# Reading a Protein Interface: A Minibinder Against Holo-[acyl-carrier-protein] Synthase

The target was holo-[acyl-carrier-protein] synthase from unclassified Pelagibacteraceae. Enzymes of this family attach the phosphopantetheine arm that acyl carrier proteins need to work. The sequence used may be one domain of the protein.

Target sequence: MIIGHGIDLLEIKRVSDIYQKFNDTFVYKYFALDKIDKITPKILSNNFAIKEAFSKSLGLGFRAPCFPKDISVQRDKMGKPEIFPKNELNEYMKEKFGNFLIHVSLSDTKKYSIASVIIEKT

The binder was a minibinder of 64 residues, built from four helices.

Starting binder sequence: MKKVSKESLKERAKKKSEEYGIDYEEELKALEYIFEEIDDVSDAFLAFILIGGNDEEFDKLINQ

Predicted structure:
Amino acid sequence: MIIGHGIDLLEIKRVSDIYQKFNDTFVYKYFALDKIDKITPKILSNNFAIKEAFSKSLGLGFRAPCFPKDISVQRDKMGKPEIFPKNELNEYMKEKFGNFLIHVSLSDTKKYSIASVIIEKT
Amino acid sequence: MKKVSKESLKERAKKKSEEYGIDYEEELKALEYIFEEIDDVSDAFLAFILIGGNDEEFDKLINQ
């Protein structure tokens, strides 16, 4: 059973322009780019789009308990993105949905990042 | 975009500096950039999230 679906489209240039104004420490520490060695505007845009799409799939946005820092984005062996909810977010989802699967799809060009998230109850 | 008071930004910068151990002046400069220089609300939101903000905090700041 599909619990939710979210999509996000993001222009990489806007992320790039904003990112140039900030210290890398802010993004690594506060945005929680797990297991990322180098930040680029494309990587940042991709991760932002994934987290936003996920927040929309829950119908919450970045509101308690769905905070960006608790949405872990990782890549599998094939480079496919995966989401691992952490802390209170994970507890919330387990309590509300029981067993679930999170499906993530990401596509990008030079100009855009787009992410889709589907949550299904198993 | 609605004007956010300097007092509110200073209060948030102090709280974030204490919580994360980030330099107060750097946090305040980032907040001033976001809320005083960025014209587009969606860009301000994106920037705010990138420095560890969230929807609830953003809404509270712009709706004072």

The site on the target combined grease and charge. Phe22, Phe26, Phe31, Phe48, Phe62 and Phe67 gave it a strongly aromatic character, with Val15, Ile18 and Leu44 adding aliphatic surface. Around them lay the basic residues Arg14, Lys21, Lys29, Arg63 and Lys69, and the acidic Glu52.

In the starting design, helix 3 of the binder supplied much of the greasy contact, through Leu46, Ala47, Ile49, Leu50 and Ile51. Charged binder residues sat near the target's arginines.

Structures and outcomes alike were computed with a structure-prediction model; nothing here was measured. In each round, mutations were made in the best design so far, called the baseline, and compared with it.

## 1. Glu26Tyr and Leu50Glu

The first round carried two mutations in the binder. Glu26, on helix 2, rested against the target's Phe26. Leu50, on helix 3, packed against the target's Phe31 and Leu44.

When we introduced Glu26Tyr and Leu50Glu together, what we saw was much looser predicted binding, and the starting design remained the baseline. The model gave no reliable placement for the pair, so there were no new contacts to read. A likely contributor was the negative charge of Glu50 in a greasy setting, but the round could not separate the two mutations.

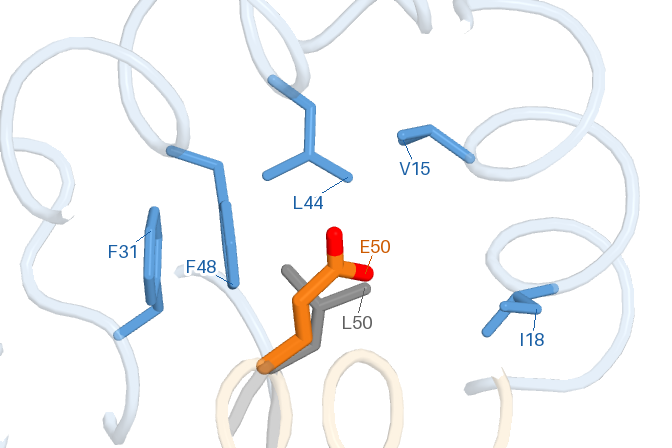
Close-up of Leu50Glu, laid onto the earlier design's pose, with the old side chain in gray, the new one in orange and the target's Val15, Ile18, Phe31, Leu44 and Phe48 in blue. In every panel, a dashed line is a polar contact in that particular model; the text follows the consensus of the predictions, so the two can differ.

## 2. Asp43Ala

Asp43, on helix 3 of the binder, formed a salt bridge with the target's Arg14. Alanine is small and uncharged.

Engineered into the baseline, the Asp43Ala mutation was predicted to loosen binding to the target severely, so it was not carried forward. Again the predicted interface was too uncertain to interpret in detail. The probable reason is that alanine could not replace the lost charge pairing with Arg14, nor offer much surface of its own.

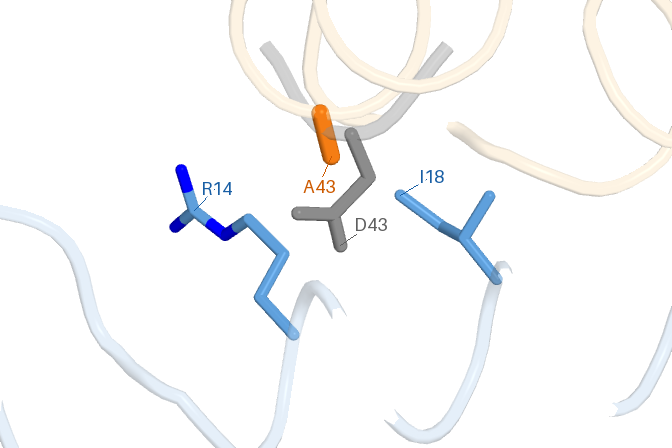
Close-up of Asp43Ala with the target's Arg14 and Ile18.

## 3. Tyr33Lys and Ile49Tyr

Tyr33, on helix 2 of the binder, packed against the target's Lys21 and Phe22. Ile49, on helix 3, sat against Phe31, Phe48 and Phe62 of the target.

For the Tyr33Lys and Ile49Tyr variant, the predicted binding affinity declined sharply, and the baseline did not change. No trustworthy interface was predicted. Lys33 would have brought a positive charge close to the target's Lys21, which plausibly hurt. The bulkier, more polar Tyr49 may also have contributed, and the blame cannot be divided.

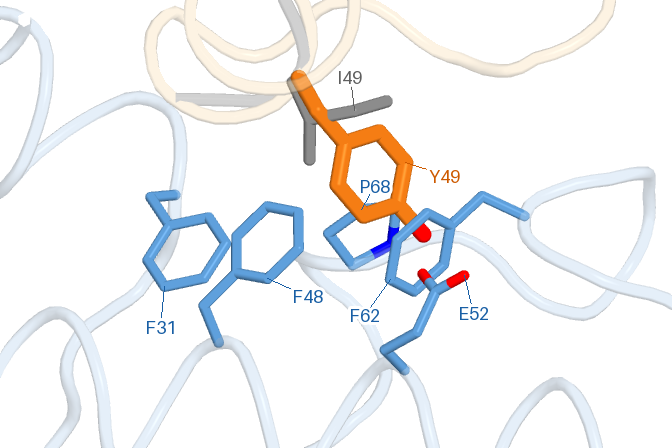
Close-up of Ile49Tyr, laid onto the earlier design's pose, with the target's Phe31, Phe48, Glu52, Phe62 and Pro68.

## 4. Glu26Arg

Position 26 of the binder came up again, this time alone. Glu26 rested on the target's Phe26, and the mutation reversed its charge.

Variant Glu26Arg: predicted affinity parity. The starting design stayed in place. Arg26 still packed on Phe26. Elsewhere, the binder's Leu46 gained contact with the target's Arg14, while Tyr20 lost its backbone hydrogen bond to Lys29 and Ala47 lost its contact with Phe22. Either charge appeared acceptable here, perhaps because the contact with Phe26 did not depend on charge.

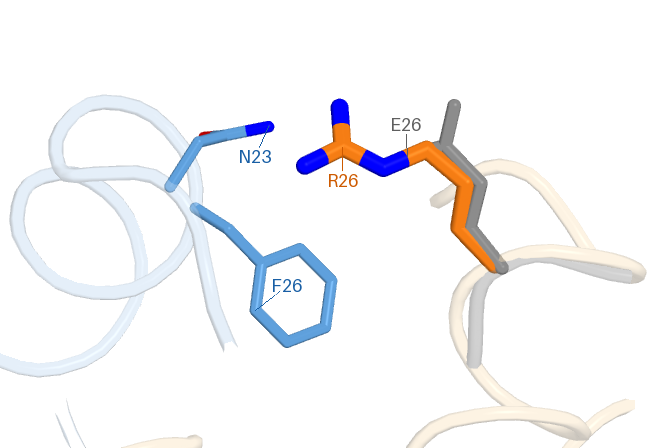
Close-up of Glu26Arg with the target's Asn23 and Phe26.

## 5. Leu46Phe

Leu46, on helix 3 of the binder, packed against Val15, Ile18 and Phe48 of the target. Phenylalanine is larger and aromatic, but equally greasy.

Leu46Phe was predicted to leave binding to the target essentially unchanged, and it was not adopted. Phe46 touched the same three target residues. Two contacts faded elsewhere: the binder's Ala47 with Ile18, and its Glu56 with Arg63. The likely lesson is that one greasy side chain could stand in for another here, without the extra size bringing a benefit.

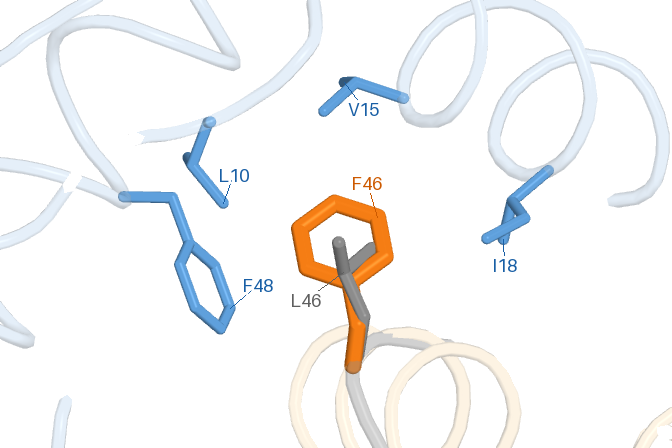
Close-up of Leu46Phe with the target's Leu10, Val15, Ile18 and Phe48.

## 6. Tyr20Val

Tyr20, on helix 1 of the binder, packed against the target's Lys29 and Tyr30, and its backbone made a hydrogen bond to Lys29. Valine is much smaller.

When we introduced Tyr20Val, what we saw was steady predicted binding, so the baseline held. Val20 only grazed Tyr30, and the contacts with Lys29 were gone, backbone hydrogen bond included. The binder's Leu46 picked up contact with Arg14. The tyrosine's contacts apparently contributed little to the prediction, despite looking substantial.

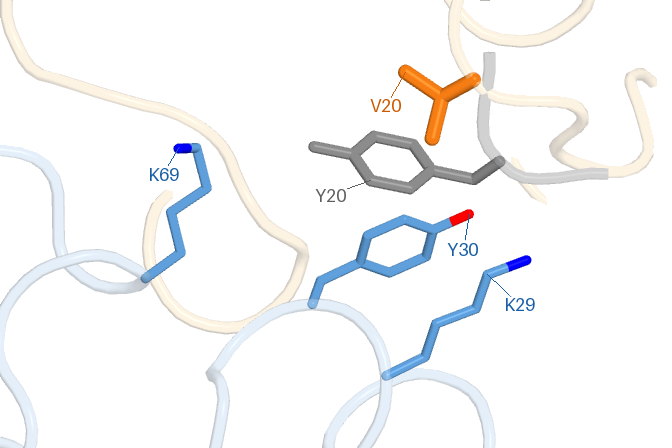
Close-up of Tyr20Val with the target's Lys29, Tyr30 and Lys69.

## 7. Asp55Leu

Asp55, on helix 4 of the binder, packed on the target's Phe62 and Arg63. It also formed a salt bridge with Arg63, and its backbone hydrogen-bonded to the backbone of Phe62.

Engineered into the baseline, the Asp55Leu mutation was predicted to preserve binding to the target, and the starting design was kept. Leu55 retained the backbone hydrogen bond and packed on Arg63, but could not form a salt bridge. The binder's Asp59 lost its salt bridge with Arg63 as well. Leu50 gained Phe48, while Leu46 lost Val15 and Ala47 lost Ile18. The surviving backbone bond and packing may have offset the missing charge.

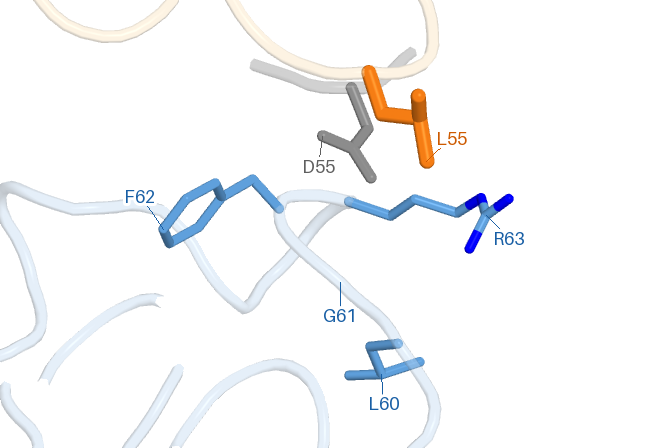
Close-up of Asp55Leu with the target's Leu60, Gly61, Phe62 and Arg63.

## 8. Ile34Val and Asp43Tyr

Ile34, on helix 2 of the binder, packed on the target's Phe22. Asp43 was still paired with Arg14, and tyrosine would remove that charge while adding an aromatic ring.

For the Ile34Val and Asp43Tyr variant, the predicted binding affinity held steady, and neither mutation was carried forward. Val34 barely met Phe22. Tyr43 packed on the target's Leu10, Glu11, Arg14 and Ile18, and its side chain hydrogen-bonded to the backbone of Glu11. Nearby, the binder's Asp39 formed a salt bridge with Arg14 and Ile38 met Ile18. Tyr20 lost its backbone bond to Lys29, and Glu56 its contact with Arg63. Unlike alanine, tyrosine brought new contacts that may have compensated for the lost charge.

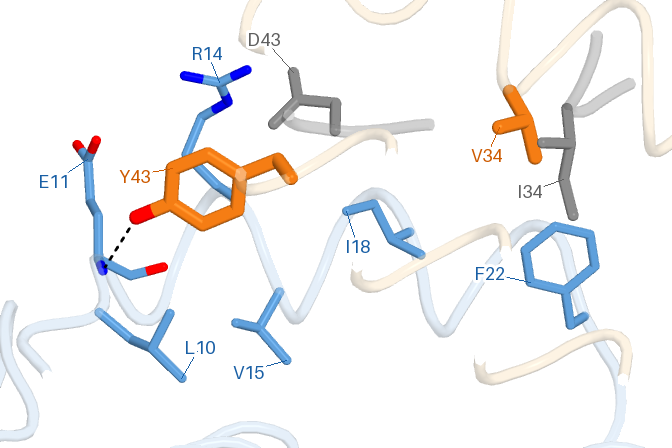
Close-up of Asp43Tyr and Ile34Val with the target's Leu10, Glu11, Arg14, Val15, Ile18 and Phe22.

## 9. Tyr20Leu

Tyr20 returned, with its packing on the target's Lys29 and Tyr30 and its backbone hydrogen bond to Lys29. Leucine is greasy like valine, but longer.

Variant Tyr20Leu: predicted affinity parity, with no change of baseline. Leu20 kept the backbone hydrogen bond and still packed on Tyr30, though not on Lys29. Together with the valine result, this suggests that an aromatic ring was not essential at this position.

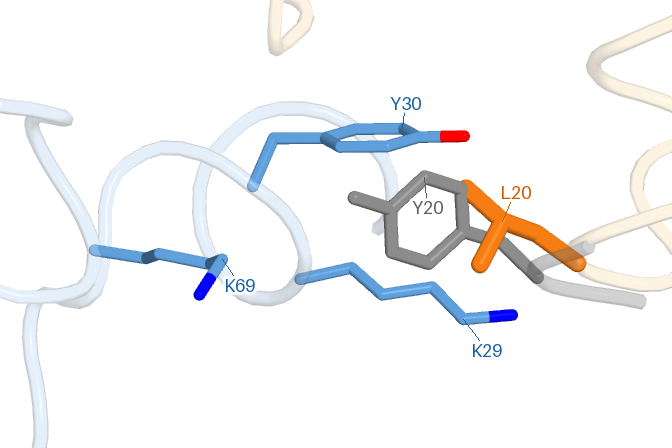
Close-up of Tyr20Leu with the target's Lys29, Tyr30 and Lys69.

## 10. Glu26Asp

The binder's Glu26 still rested on the target's Phe26. Aspartate keeps the negative charge on a shorter side chain.

Glu26Asp was predicted to leave the strength of binding about where it was, and the starting design remained the baseline. Asp26 also packed on Phe26, while the binder's Asp55 lost its salt bridge with Arg63. Like arginine before it, aspartate preserved the local contact, which probably explains the small effect.

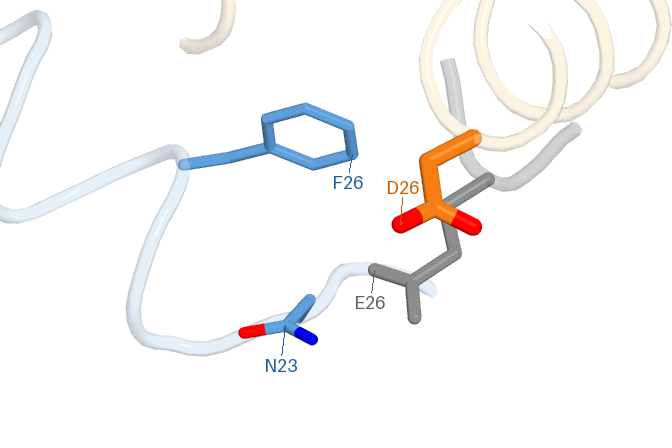
Close-up of Glu26Asp with the target's Asn23 and Phe26.

## 11. Glu27Ala and Ile51Lys

Glu27, on helix 2 of the binder, made only light contact with the target's Phe26 and Tyr30. Ile51, on helix 3, packed against Phe22 and Phe26.

When we introduced Glu27Ala and Ile51Lys together, what we saw was far looser predicted binding, so the baseline survived. The model did not settle on a dependable interface. A charged lysine facing two phenylalanines is the more obvious suspect, but the glutamate's removal was never tested alone.

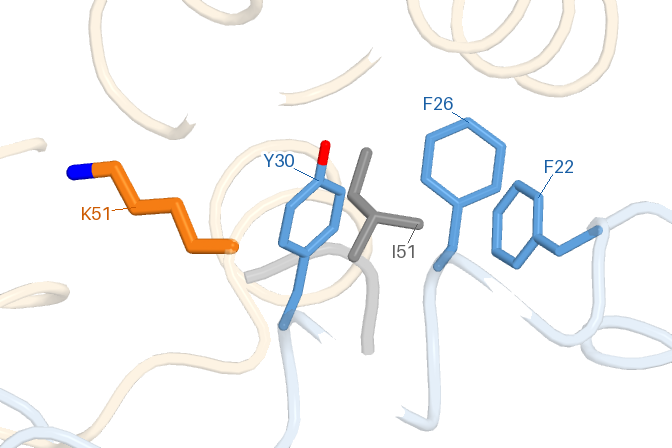
Close-up of Ile51Lys, laid onto the earlier design's pose, with the target's Phe22, Phe26 and Tyr30.

## 12. Ile34Thr and Asp59Glu

Ile34 of the binder packed on the target's Phe22. Asp59, on helix 4, formed a salt bridge with Arg63. The mutations made position 34 more polar and lengthened the acid at 59.

Engineered into the baseline, the Ile34Thr and Asp59Glu mutations were predicted to tighten binding to the target clearly. Both were carried forward, giving a new baseline. Thr34 only brushed Phe22, and Glu59 kept the salt bridge. The binder's Ala30 gained Phe26 and Leu46 gained Arg14, while Glu26 lost its firm contact with Phe26. These modest shifts do not clearly explain the gain, nor show which mutation mattered.

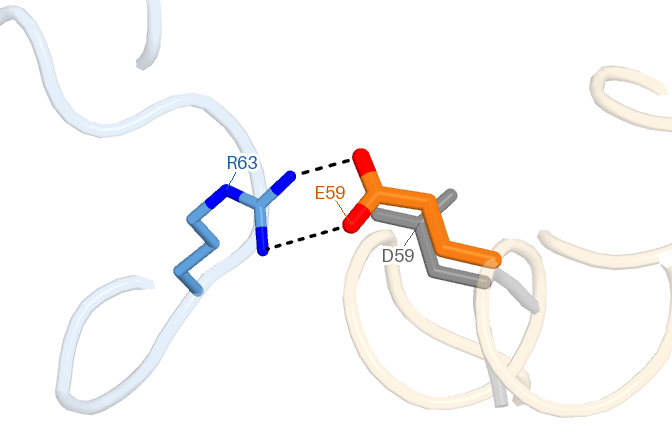
Close-up of Asp59Glu with the target's Arg63.

## 13. Glu26Leu and Ala47Met

In the new baseline, the binder's Glu26 only skimmed the target's Asn23 and Phe26. Ala47, on helix 3, packed on Ile18 and Phe22, and methionine is considerably larger.

For the Glu26Leu and Ala47Met variant, the predicted binding affinity declined, and the baseline from round 12 was retained. Leu26 barely reached Phe22, while Met47 kept both of alanine's contacts. Around them, the binder's Leu50 exchanged Leu44 for Ile18, Ile51 lost Phe22, and Tyr20 lost its backbone bond to Lys29. The bulk of Met47 may have disturbed its neighbors, though the paired mutations leave this uncertain.

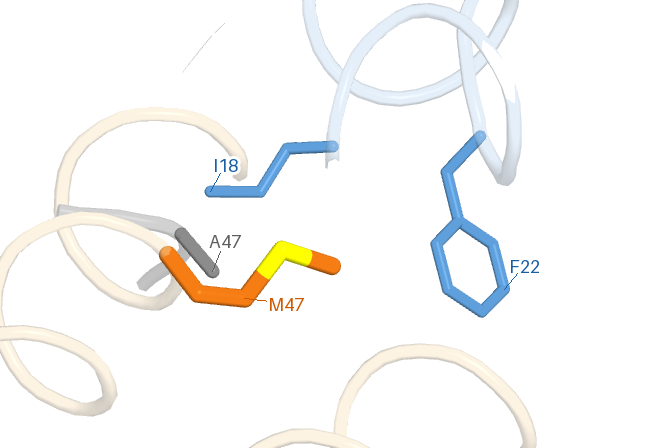
Close-up of Ala47Met with the target's Ile18 and Phe22.

## 14. Tyr33Phe

Tyr33 of the binder packed on the target's Lys21 and Phe22. Phenylalanine keeps the ring but drops the hydroxyl.

Variant Tyr33Phe: predicted affinity gain, a plain one, and the mutation joined the baseline. Phe33 held the same two contacts. The binder's Asp43 gained Ile18, while Leu46 lost Arg14 and Val15, and Ala47 lost Ile18. A less polar ring may simply have suited the neighboring Phe22 better.

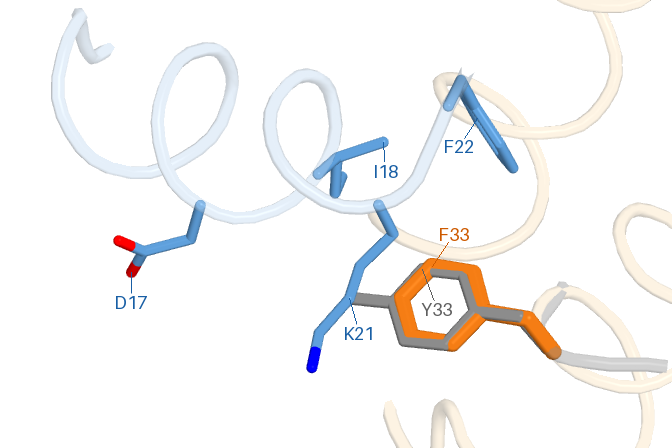
Close-up of Tyr33Phe with the target's Asp17, Ile18, Lys21 and Phe22.

## 15. Phe45Arg

Phe45, on helix 3 of the binder, made only faint contact with the target's Glu52 and Phe62. Arginine replaced a greasy ring with a long, positively charged side chain.

Phe45Arg was predicted to strengthen binding to the target clearly, and it was carried forward. Arg45 formed a salt bridge with Glu52. Two small contacts disappeared: the binder's Asp43 with Ile18, and Leu50 with Phe22. The new pairing of opposite charges is the likely reason for the gain.

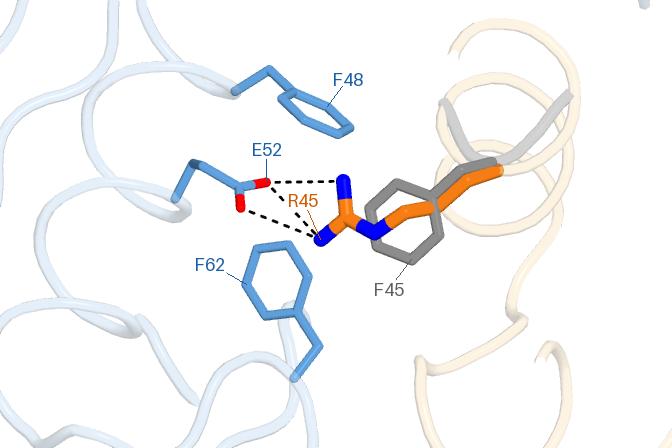
Close-up of Phe45Arg with the target's Phe48, Glu52 and Phe62.

## 16. Arg12Ile and Ser42Pro

Arg12, on helix 1 of the binder, had no steady contact with the target. Ser42, on helix 3, made a backbone hydrogen bond to the target's Arg14 and a further hydrogen bond to the same residue.

When we introduced Arg12Ile and Ser42Pro together, what we saw was tighter predicted binding, by a plain margin, and both entered the baseline. Ile12 remained without steady target contact. Pro42 kept the backbone bond but lost the other one, and the binder's Tyr20 gained Lys69. The contacts do not account well for the improvement, and the two mutations were not separated.

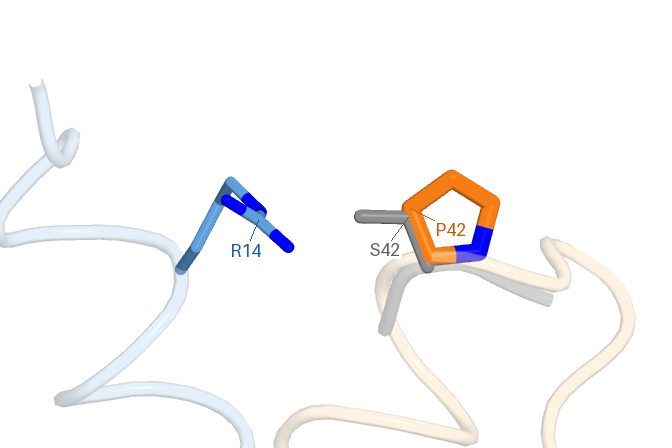
Close-up of Ser42Pro with the target's Arg14.

## 17. Ile22Met

Ile22, in a loop of the binder, packed on the target's Phe26, Lys29 and Tyr30. Methionine is also greasy, but longer and more flexible.

Engineered into the baseline, the Ile22Met mutation was predicted to loosen binding to the target, and it was set aside. Met22 kept all three contacts and added Thr25. Elsewhere, the binder's Tyr20 lost Lys69 and Leu46 lost Val15. Those losses may have mattered, but the contacts give no firm explanation.

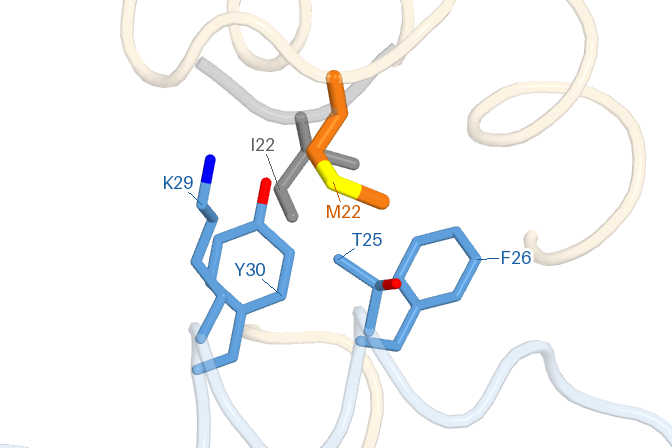
Close-up of Ile22Met with the target's Thr25, Phe26, Lys29 and Tyr30.

## The final design

The overall best was the baseline from round 16, carrying Arg12Ile, Ile34Thr, Ser42Pro, Tyr33Phe, Phe45Arg and Asp59Glu. Its predicted binding was far better than that of the starting design, and its interface was predicted with confidence.

Final binder sequence: MKKVSKESLKEIAKKKSEEYGIDYEEELKALEFTFEEIDDVPDARLAFILIGGNDEEFEKLINQ

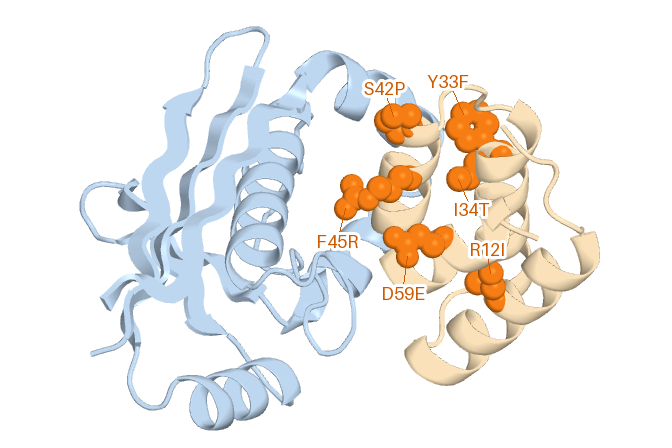
The whole final complex, with the target in pale blue, the binder in pale orange and the side chains that differ from the start as orange spheres.

## What this target wants from a binder

The predictions favor a greasy helix 3 flanked by well-placed charges. Binder positions 46, 49, 50 and 51 meet the target's aliphatic and phenylalanine surface. Leucine and phenylalanine both served at 46. Isoleucine at 49 and 51 and leucine at 50 are the safer choices, since polar or charged replacements appeared only in failed pairs. Alanine at 47 and isoleucine at 22 also look worth keeping, though the evidence at 47 came from a pair.

At position 33, the predictions favor phenylalanine over tyrosine, and lysine is best avoided near the target's Lys21. Position 43 should engage Arg14: aspartate did so by charge, tyrosine was tolerated alongside Ile34Val, and alanine fared badly. Arginine at 45 is favored for its pairing with Glu52. An acid at 59 can pair with Arg63, but the benefit of glutamate over aspartate was not isolated.

Positions 20 and 26 tolerated several single changes, and 55 accepted leucine, so they offer room to vary. Threonine at 34, isoleucine at 12 and proline at 42 belonged to improved designs, but their separate contributions remain unknown.